# Substitutions in a helical minibinder against an ArsR family regulator

The starting design is a 63-residue minibinder that lays two helices against a largely helical target, an ArsR family DNA-binding transcriptional regulator from Thermomonosporaceae.

Target sequence: MTESTTEPAGGPVDAACGPDDGAAECGPAAVQLGPGAREFLKALASEQRQQMLELFAGGIELTVGTVAERLGIAQPTASQQLALLRRVGLLTSRKDGKQVHYRIDATAVERSLSELQNYLRTCCPPERR

Starting binder: MKKISEKILEKLWSILEFIERHKIPKELKEALYFLIDILFKVFRSKGDKEEFKKELEKARKKE

This is the structural model for those sequences.
């Protein structure tokens, strides 16, 4: 049949959402926080994890047991929370004999902050005022 | 070059300035303020503590 296959396969190159019309679909494939960066922010939204991070102020190392005692939580819970903070790049661990010690991972924190900055610059335009 | 802690503090300052110059959703802004406050407490140097604390309090009060 003589159907027109001349359909504009591209056409929708209107990637510039622009605030000119309040288009909701800004940005081609809106830059999303990577799973690590999103979890990084979520990890800090918990008061318990905030209190946990404050224990490491000054760059000290603490064992899972010490963290559990300081926060008044079960050791399995502390272990789970510390592992979460390590996974999102706030803490690092090392084995010292039979114990695992945690401390702030400054290098990973710096990297996560850079990723967050990139997200903010891409996702959040400057104010118009 | 610079200590990693100094680089982190510089990034925290930059993010704080970003929040003041851009429209950011409330939940994200609150999360960013918590992030900045906690990380500054962790990485602060004695000399920077008072200056950063004042700027952070000022930024949070503008909310």
């Amino acid at each position: 049949m003589t159907e027109s296959t001349t359909e504009p396969a591209g056409g929708p190159v209107d990637a510039a959402c622009g605030p000119d019309d309040g288009a909701a679909e800004c940005g081609p494939a809106a830059v999303q926080l990577g799973p690590g960066a999103r979890e990084f922010l979520k990890a800090l939204a918990s008061e318990q994890r905030q209190q946990m991070l404050e224990l490491f102020a000054g760059g000290i190392e603490l064992t899972v047991g010490t963290v559990a005692e300081r926060l008044g939580i079960a050791q399995p819970t502390a272990s789970q929370q510390l592992a979460l903070l390590r996974r999102v790049g706030l803490l690092t661990s090392r084995k010292d004999g039979k114990q695992v010690h945690y401390r702030i991972d400054a290098t990973a924190v710096e990297r996560s902050l850079s990723e967050l900055q990139n997200y903010l610059r891409t996702c959040c335009p400057p104010e118009r005022r | 070059m610079k200590k990693i802690s100094e680089k982190i503090l510089e990034k925290l300052w930059s993010i704080l300035e970003f929040i003041e110059r851009h429209k950011i959703p409330k939940e994200l802004k609150e999360a960013l303020y918590f992030l900045i406050d906690i990380l500054f407490k962790v990485f602060r140097s004695k000399g920077d503590k008072e200056e950063f604390k004042k700027e952070l309090e000022k930024a949070r009060k503008k909310e």

The binder's first helix runs along the target helix spanning Ala106 to Arg121, and its connecting loop meets target Cys124, Pro125 and Pro126. Its second helix covers nonpolar target residues including Phe40, Leu44, Leu53 and Ile104. All structures and binding effects here are computed rather than measured, so they may be mistaken. Each mutant is compared with the parent sequence, meaning the best design so far.

## 1. L32I and L35N

Together, L32I and L35N are predicted to have a neutral influence on binding. On the second helix, Ile32 covers target Leu116 and Leu120 as leucine does. Asn35 gives up target Phe40 but stays against Leu41 and Leu44, hydrogen bonding to the Leu41 backbone. That bond may offset the cost of a polar group in greasy surroundings. The parent sequence stays.

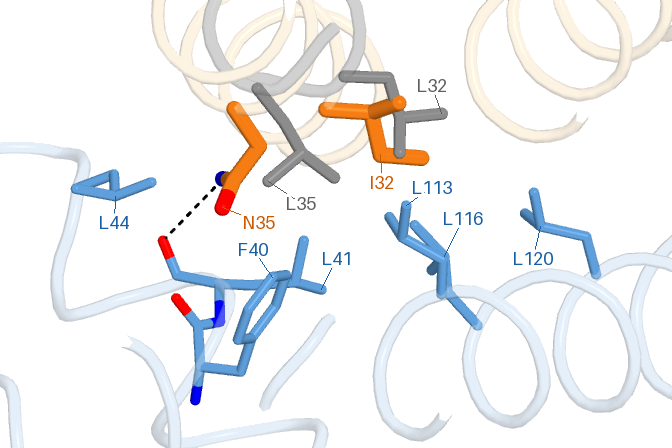
L35N and L32I near target Phe40, Leu41, Leu44, Leu116 and Leu120, with old side chains gray, new ones orange and target residues blue. These views use one predicted model apiece and draw its polar contacts as dashes; the text counts only contacts that most of the models share.

## 2. I24V and L32V

With I24V and L32V, the binder is expected to hold the target about as firmly. Val24, in the loop, keeps target Cys124, while the shorter Val32 retains target Leu116 but loses Leu120. Binder Leu28 picks up target Tyr119, possibly compensating. Neither substitution is kept.

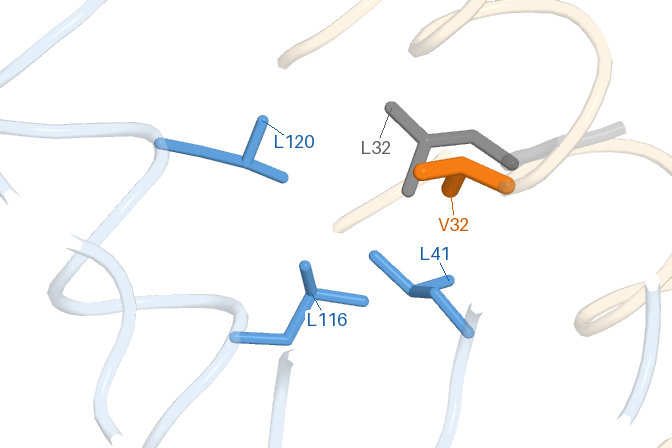
L32V beside target Leu41, Leu116 and Leu120.

## 3. H22L

Here is the call for H22L: predicted binding is down. The loop's His22 rests against target Pro125 and Pro126, whereas leucine only grazes target Leu120 and Cys124. The binder also shifts, and its Phe18 loses target Cys124. A flat ring probably suits the prolines better than a branched chain, so His22 stays.

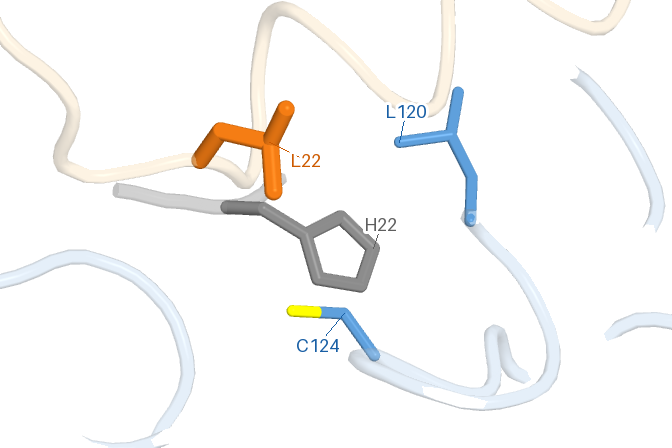
H22L near target Leu120 and Cys124, with the old binder laid onto the new pose.

## 4. K11R and L39A

The K11R/L39A form is modelled to grip the target less tightly. On the first helix, Arg11 preserves lysine's salt bridge to target Glu110 and hydrogen bond to Gln117, but loses the Ser114 hydrogen bond and the packing on Leu113. On the second, Leu39 lies against target Phe40, Val109 and Leu113, while alanine makes no lasting contact. Emptying that hydrophobic site is a plausible cause, though either substitution could contribute. Both are dropped.

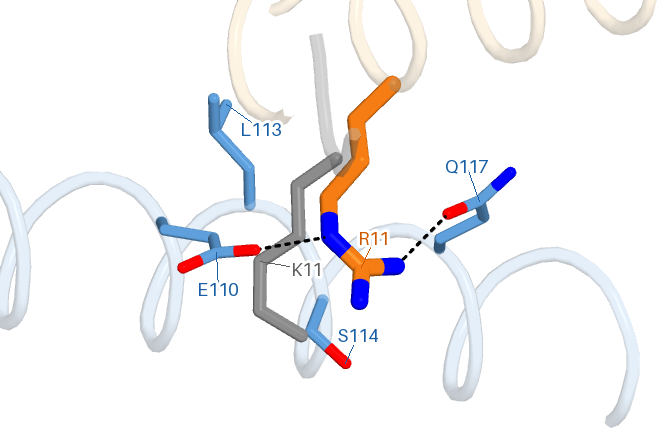
K11R among target Glu110, Leu113, Ser114 and Gln117.

## 5. I8F and I15T

The pairing of I8F and I15T strongly disfavors predicted binding. In the parent sequence, Ile8 nestles among target Ala106, Val109, Glu110 and Leu113, and Ile15 leans on target Gln117. The mutant cannot be placed reliably, so its contacts are unknown. Phenylalanine may be too bulky, or threonine may weaken the first helix. The pair is discarded.

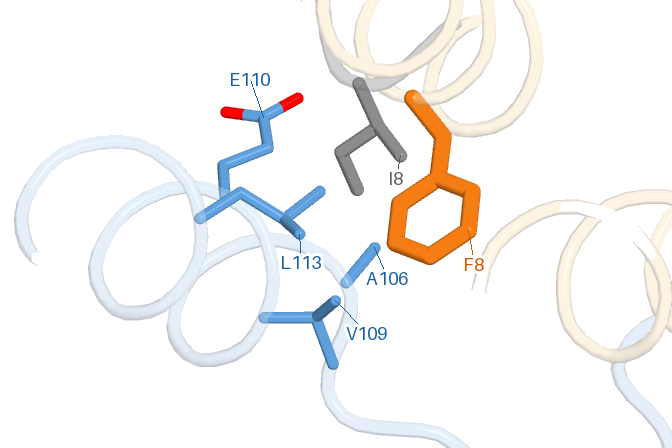
I8F with target Ala106, Val109, Glu110 and Leu113.

## 6. L39Q and K41L

With L39Q and K41L, the binder is predicted to hold the target far less firmly, and no dependable pose emerges. Glutamine puts a polar amide where Leu39 meets target Phe40, Val109 and Leu113. Leucine removes the charge that binder Lys41 pairs with target Glu54. Either mismatch could be responsible, and neither substitution is retained.

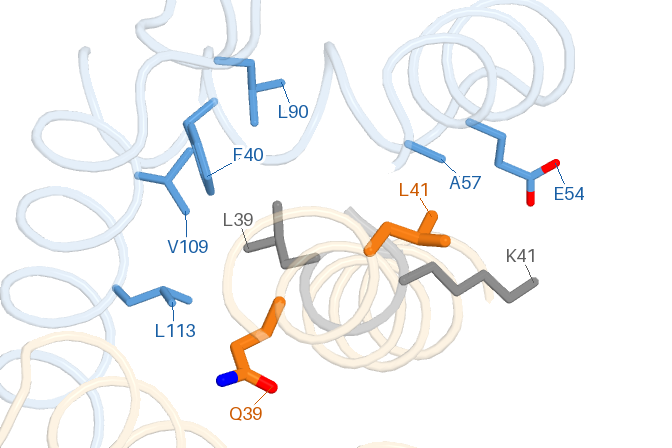
K41L and L39Q with target Phe40, Glu54, Val109 and Leu113.

## 7. I8Y and R21H

For I8Y with R21H, computed binding is sharply down. Again the model finds no convincing placement. Binder Arg21 only brushes target Glu127 in the parent sequence, so suspicion falls on position 8, where a second aromatic ring accompanies a large loss. Neither ring is tested alone, so crowding remains an inference. The parent sequence stands.

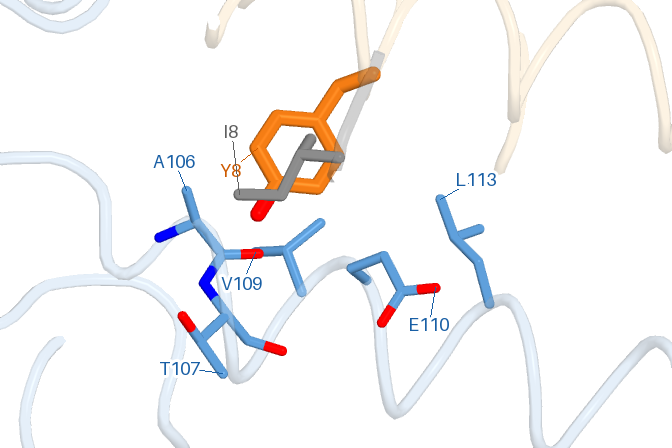
I8Y beside target Ala106, Val109, Glu110 and Leu113.

## 8. K7R and L35A

The K7R/L35A form is expected to grip the target more tightly. Lys7 hardly reaches target Glu110, but the longer arginine lies against it and forms a salt bridge, while binder Lys11 loses its own. Ala35 keeps only target Leu44, giving up Phe40 and Leu41.

Arginine's broad, charged tip may engage the glutamate better, or alanine may let the second helix settle more comfortably. The credit cannot be divided, and this mutant becomes the parent sequence.

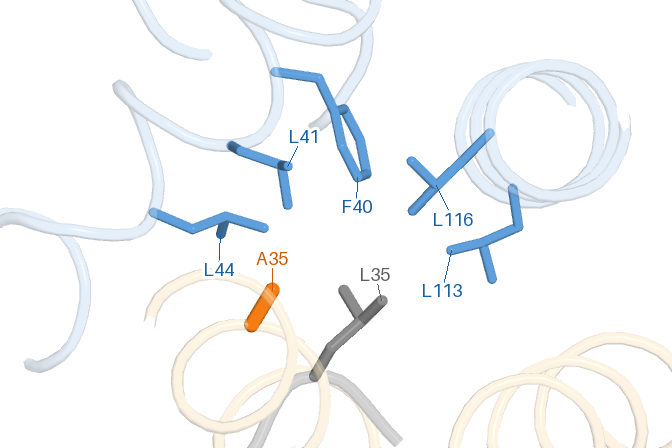
L35A facing target Phe40, Leu41 and Leu44.

## 9. I4T

I4T, near the start of the first helix, has an essentially neutral influence on predicted binding. Isoleucine touches target Ala106, Thr107 and Glu110, and threonine keeps Ala106 and Glu110. Its similar branched shape may be enough at this partly polar edge. Ile4 stays.

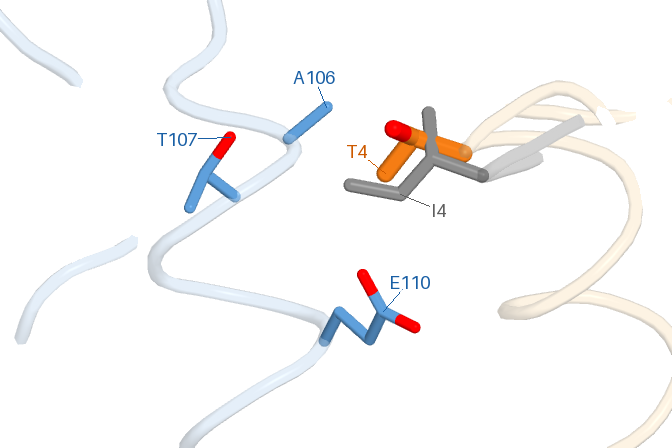
I4T next to target Ala106, Thr107 and Glu110.

## 10. S14A and F34I

With S14A and F34I, the binder is modelled to hold the target more firmly. Ala14 loses serine's hydrogen bond to target Gln117. Phe34 packs against target Leu44, Ala45 and Gln50, with a backbone hydrogen bond to Gln50, whereas Ile34 only skims them. These thinner contacts do not explain the gain, although alanine's preference for helices might help. Both substitutions join the parent sequence.

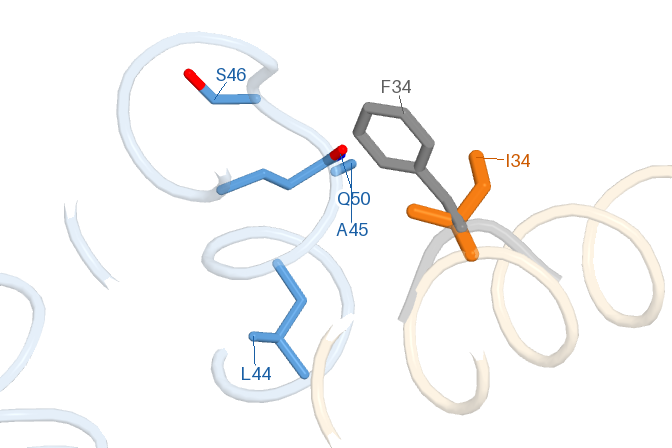
F34I near target Leu44, Ala45 and Gln50.

## 11. F18W and L39R

The call for F18W plus L39R is that predicted binding is far down. No trustworthy pose is available to inspect. Tryptophan enlarges a ring already seated against target Leu120, Arg121 and Cys124. Arginine brings charge where Leu39 now contacts target Phe40 and Leu44. The loss fits a need for hydrophobic bulk at position 39, but tryptophan could also be responsible. Both are dropped.

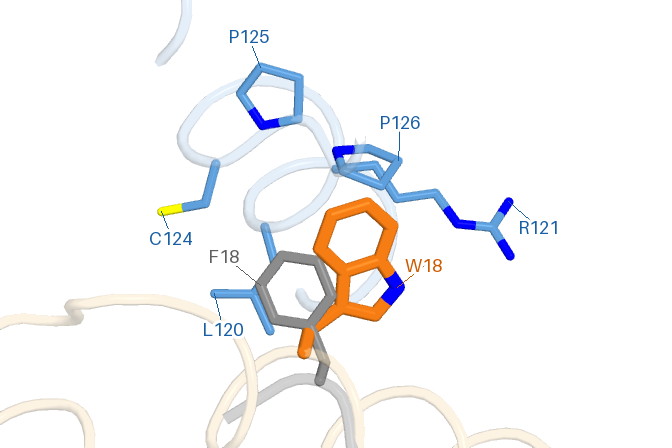
F18W with target Leu120, Arg121, Cys124, Pro125 and Pro126.

## 12. I24V and I34Y

The I24V/I34Y form is predicted to grip the target about as tightly. Val24 maintains the contact with target Cys124, which binder His22 now also reaches, and binder Leu28 gains target Tyr119. Tyr34 merely brushes target Gln50, so its ring adds no useful packing. The parent sequence is unchanged.

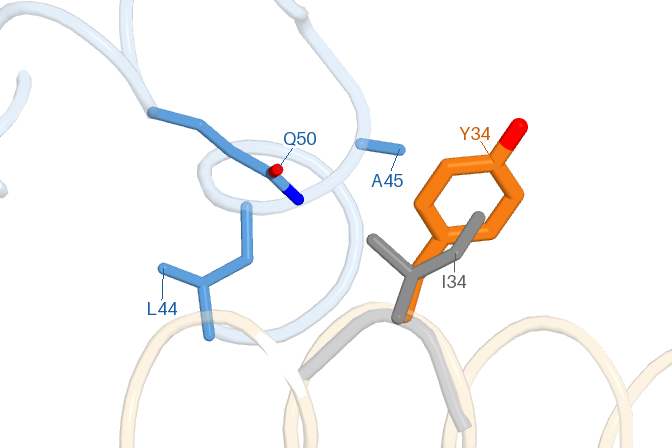
I34Y near target Leu44, Ala45 and Gln50.

## 13. I24V

On its own, I24V favors binding in the prediction. Both side chains pack against target Cys124, so the contacts offer no clear reason. The smaller valine may fit the loop more easily, and its partners in mutants 2 and 12 may have masked the benefit, although mutant 2 also has a different parent sequence. Val24 is carried forward.

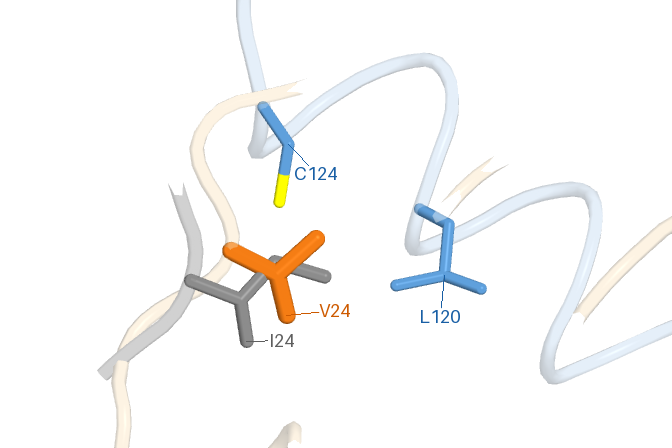
I24V beside target Leu120 and Cys124.

## 14. I4Q and L12F

With I4Q and L12F, the binder is expected to hold the target less firmly. Gln4 keeps target Ala106 and trades packing on Thr107 and Glu110 for hydrogen bonds. Phe12 contacts target Leu113, as leucine does. Exposed hydrogen bonds compete with water and may repay little, or the ring may fit awkwardly on the first helix. Neither is kept.

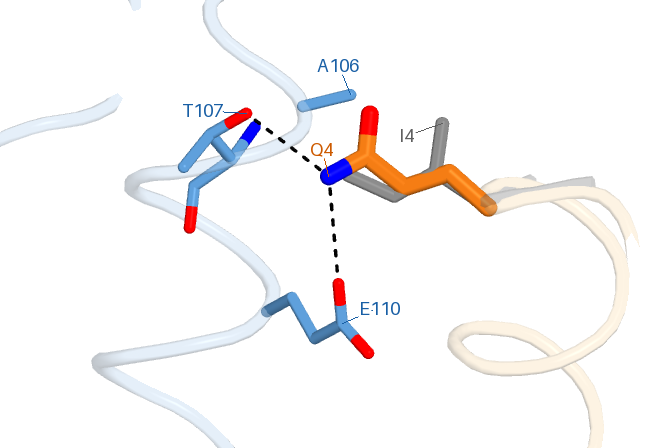
I4Q with target Ala106, Thr107 and Glu110.

## 15. V42H

For V42H, the computed call is that binding is down. Val42 sits against target Leu53 and Ile104, while histidine keeps Ile104 but exchanges Leu53 for Phe56. Neighbors lose contacts too: binder Ile38 with target Glu54, binder Leu39 with target Leu44, and binder Phe43 with target Val109. The larger, more polar ring seems to unseat this end of the second helix. Val42 stays.

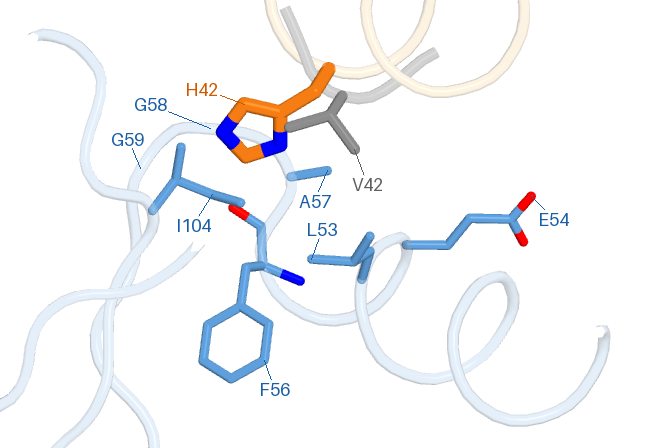
V42H among target Leu53, Phe56 and Ile104.

## 16. A31K

The A31K form is modelled to grip the target about as tightly. Alanine and lysine alike make only glancing contact with target Leu41. This second-helix position probably leaves room for a long, charged chain without offering it a partner. Ala31 is retained.

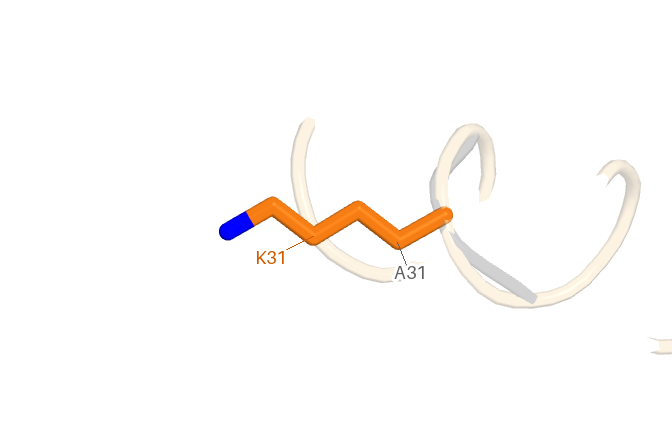
A31K, with no target residue close enough to be drawn.

## 17. I38V

I38V is predicted to be roughly neutral for binding. Valine keeps target Gln50 and Leu53 but no longer reaches Leu44 or Glu54, suggesting that the outer contacts of this second-helix site matter little. The parent sequence keeps Ile38.

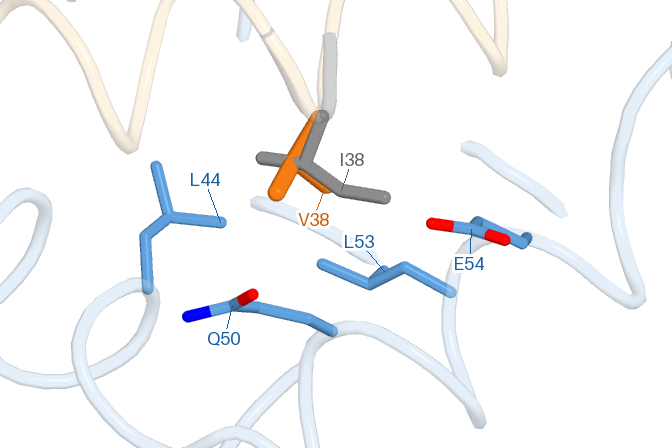
I38V with target Leu44, Gln50, Leu53 and Glu54.

## The resulting design and what the target favors

The best design overall is mutant 13, carrying K7R, S14A, I24V, F34I and L35A. Its predicted binding is far better than the starting design's, and its interface is modelled with confidence.

Final binder: MKKISERILEKLWAILEFIERHKVPKELKEALYIAIDILFKVFRSKGDKEEFKKELEKARKKE

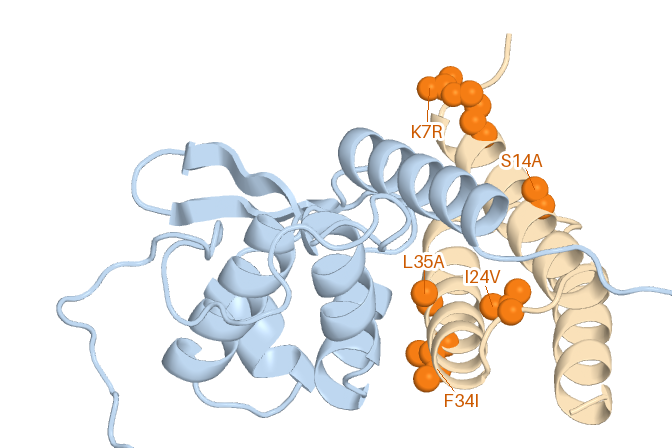
The whole final complex, with the target pale blue, the binder pale orange and side chains that differ from the start as orange spheres.

The predictions favor a hydrophobic core of moderately sized side chains. On the first helix, that means Ile8 against target Ala106 and Val109, Leu12 against target Leu113, and Phe18 against target Leu120 and Cys124. On the second, Leu39 covers target Phe40, Leu44 and Val109, Val42 meets target Leu53 and Ile104, and Phe43 lies on target Ile104, Ala106 and Val109.

Around that core, the favored design sets positive charges opposite the target's glutamates, with Arg7 at Glu110 and Lys41 at Glu54, while binder Lys11 hydrogen bonds to target Ser114 and Gln117. The loop does best with His22 against the target's prolines and a compact Val24 at target Cys124. Binder positions 14, 34 and 35 can give up contacts, and Thr4, Lys31 and Val38 are each tolerated.

The clearest things to avoid are leucine at binder position 22 and histidine at 42. The predictions also argue against larger rings at 8, 12 and 18, and against a tiny, polar or charged residue at 39, though those warnings all come from paired substitutions.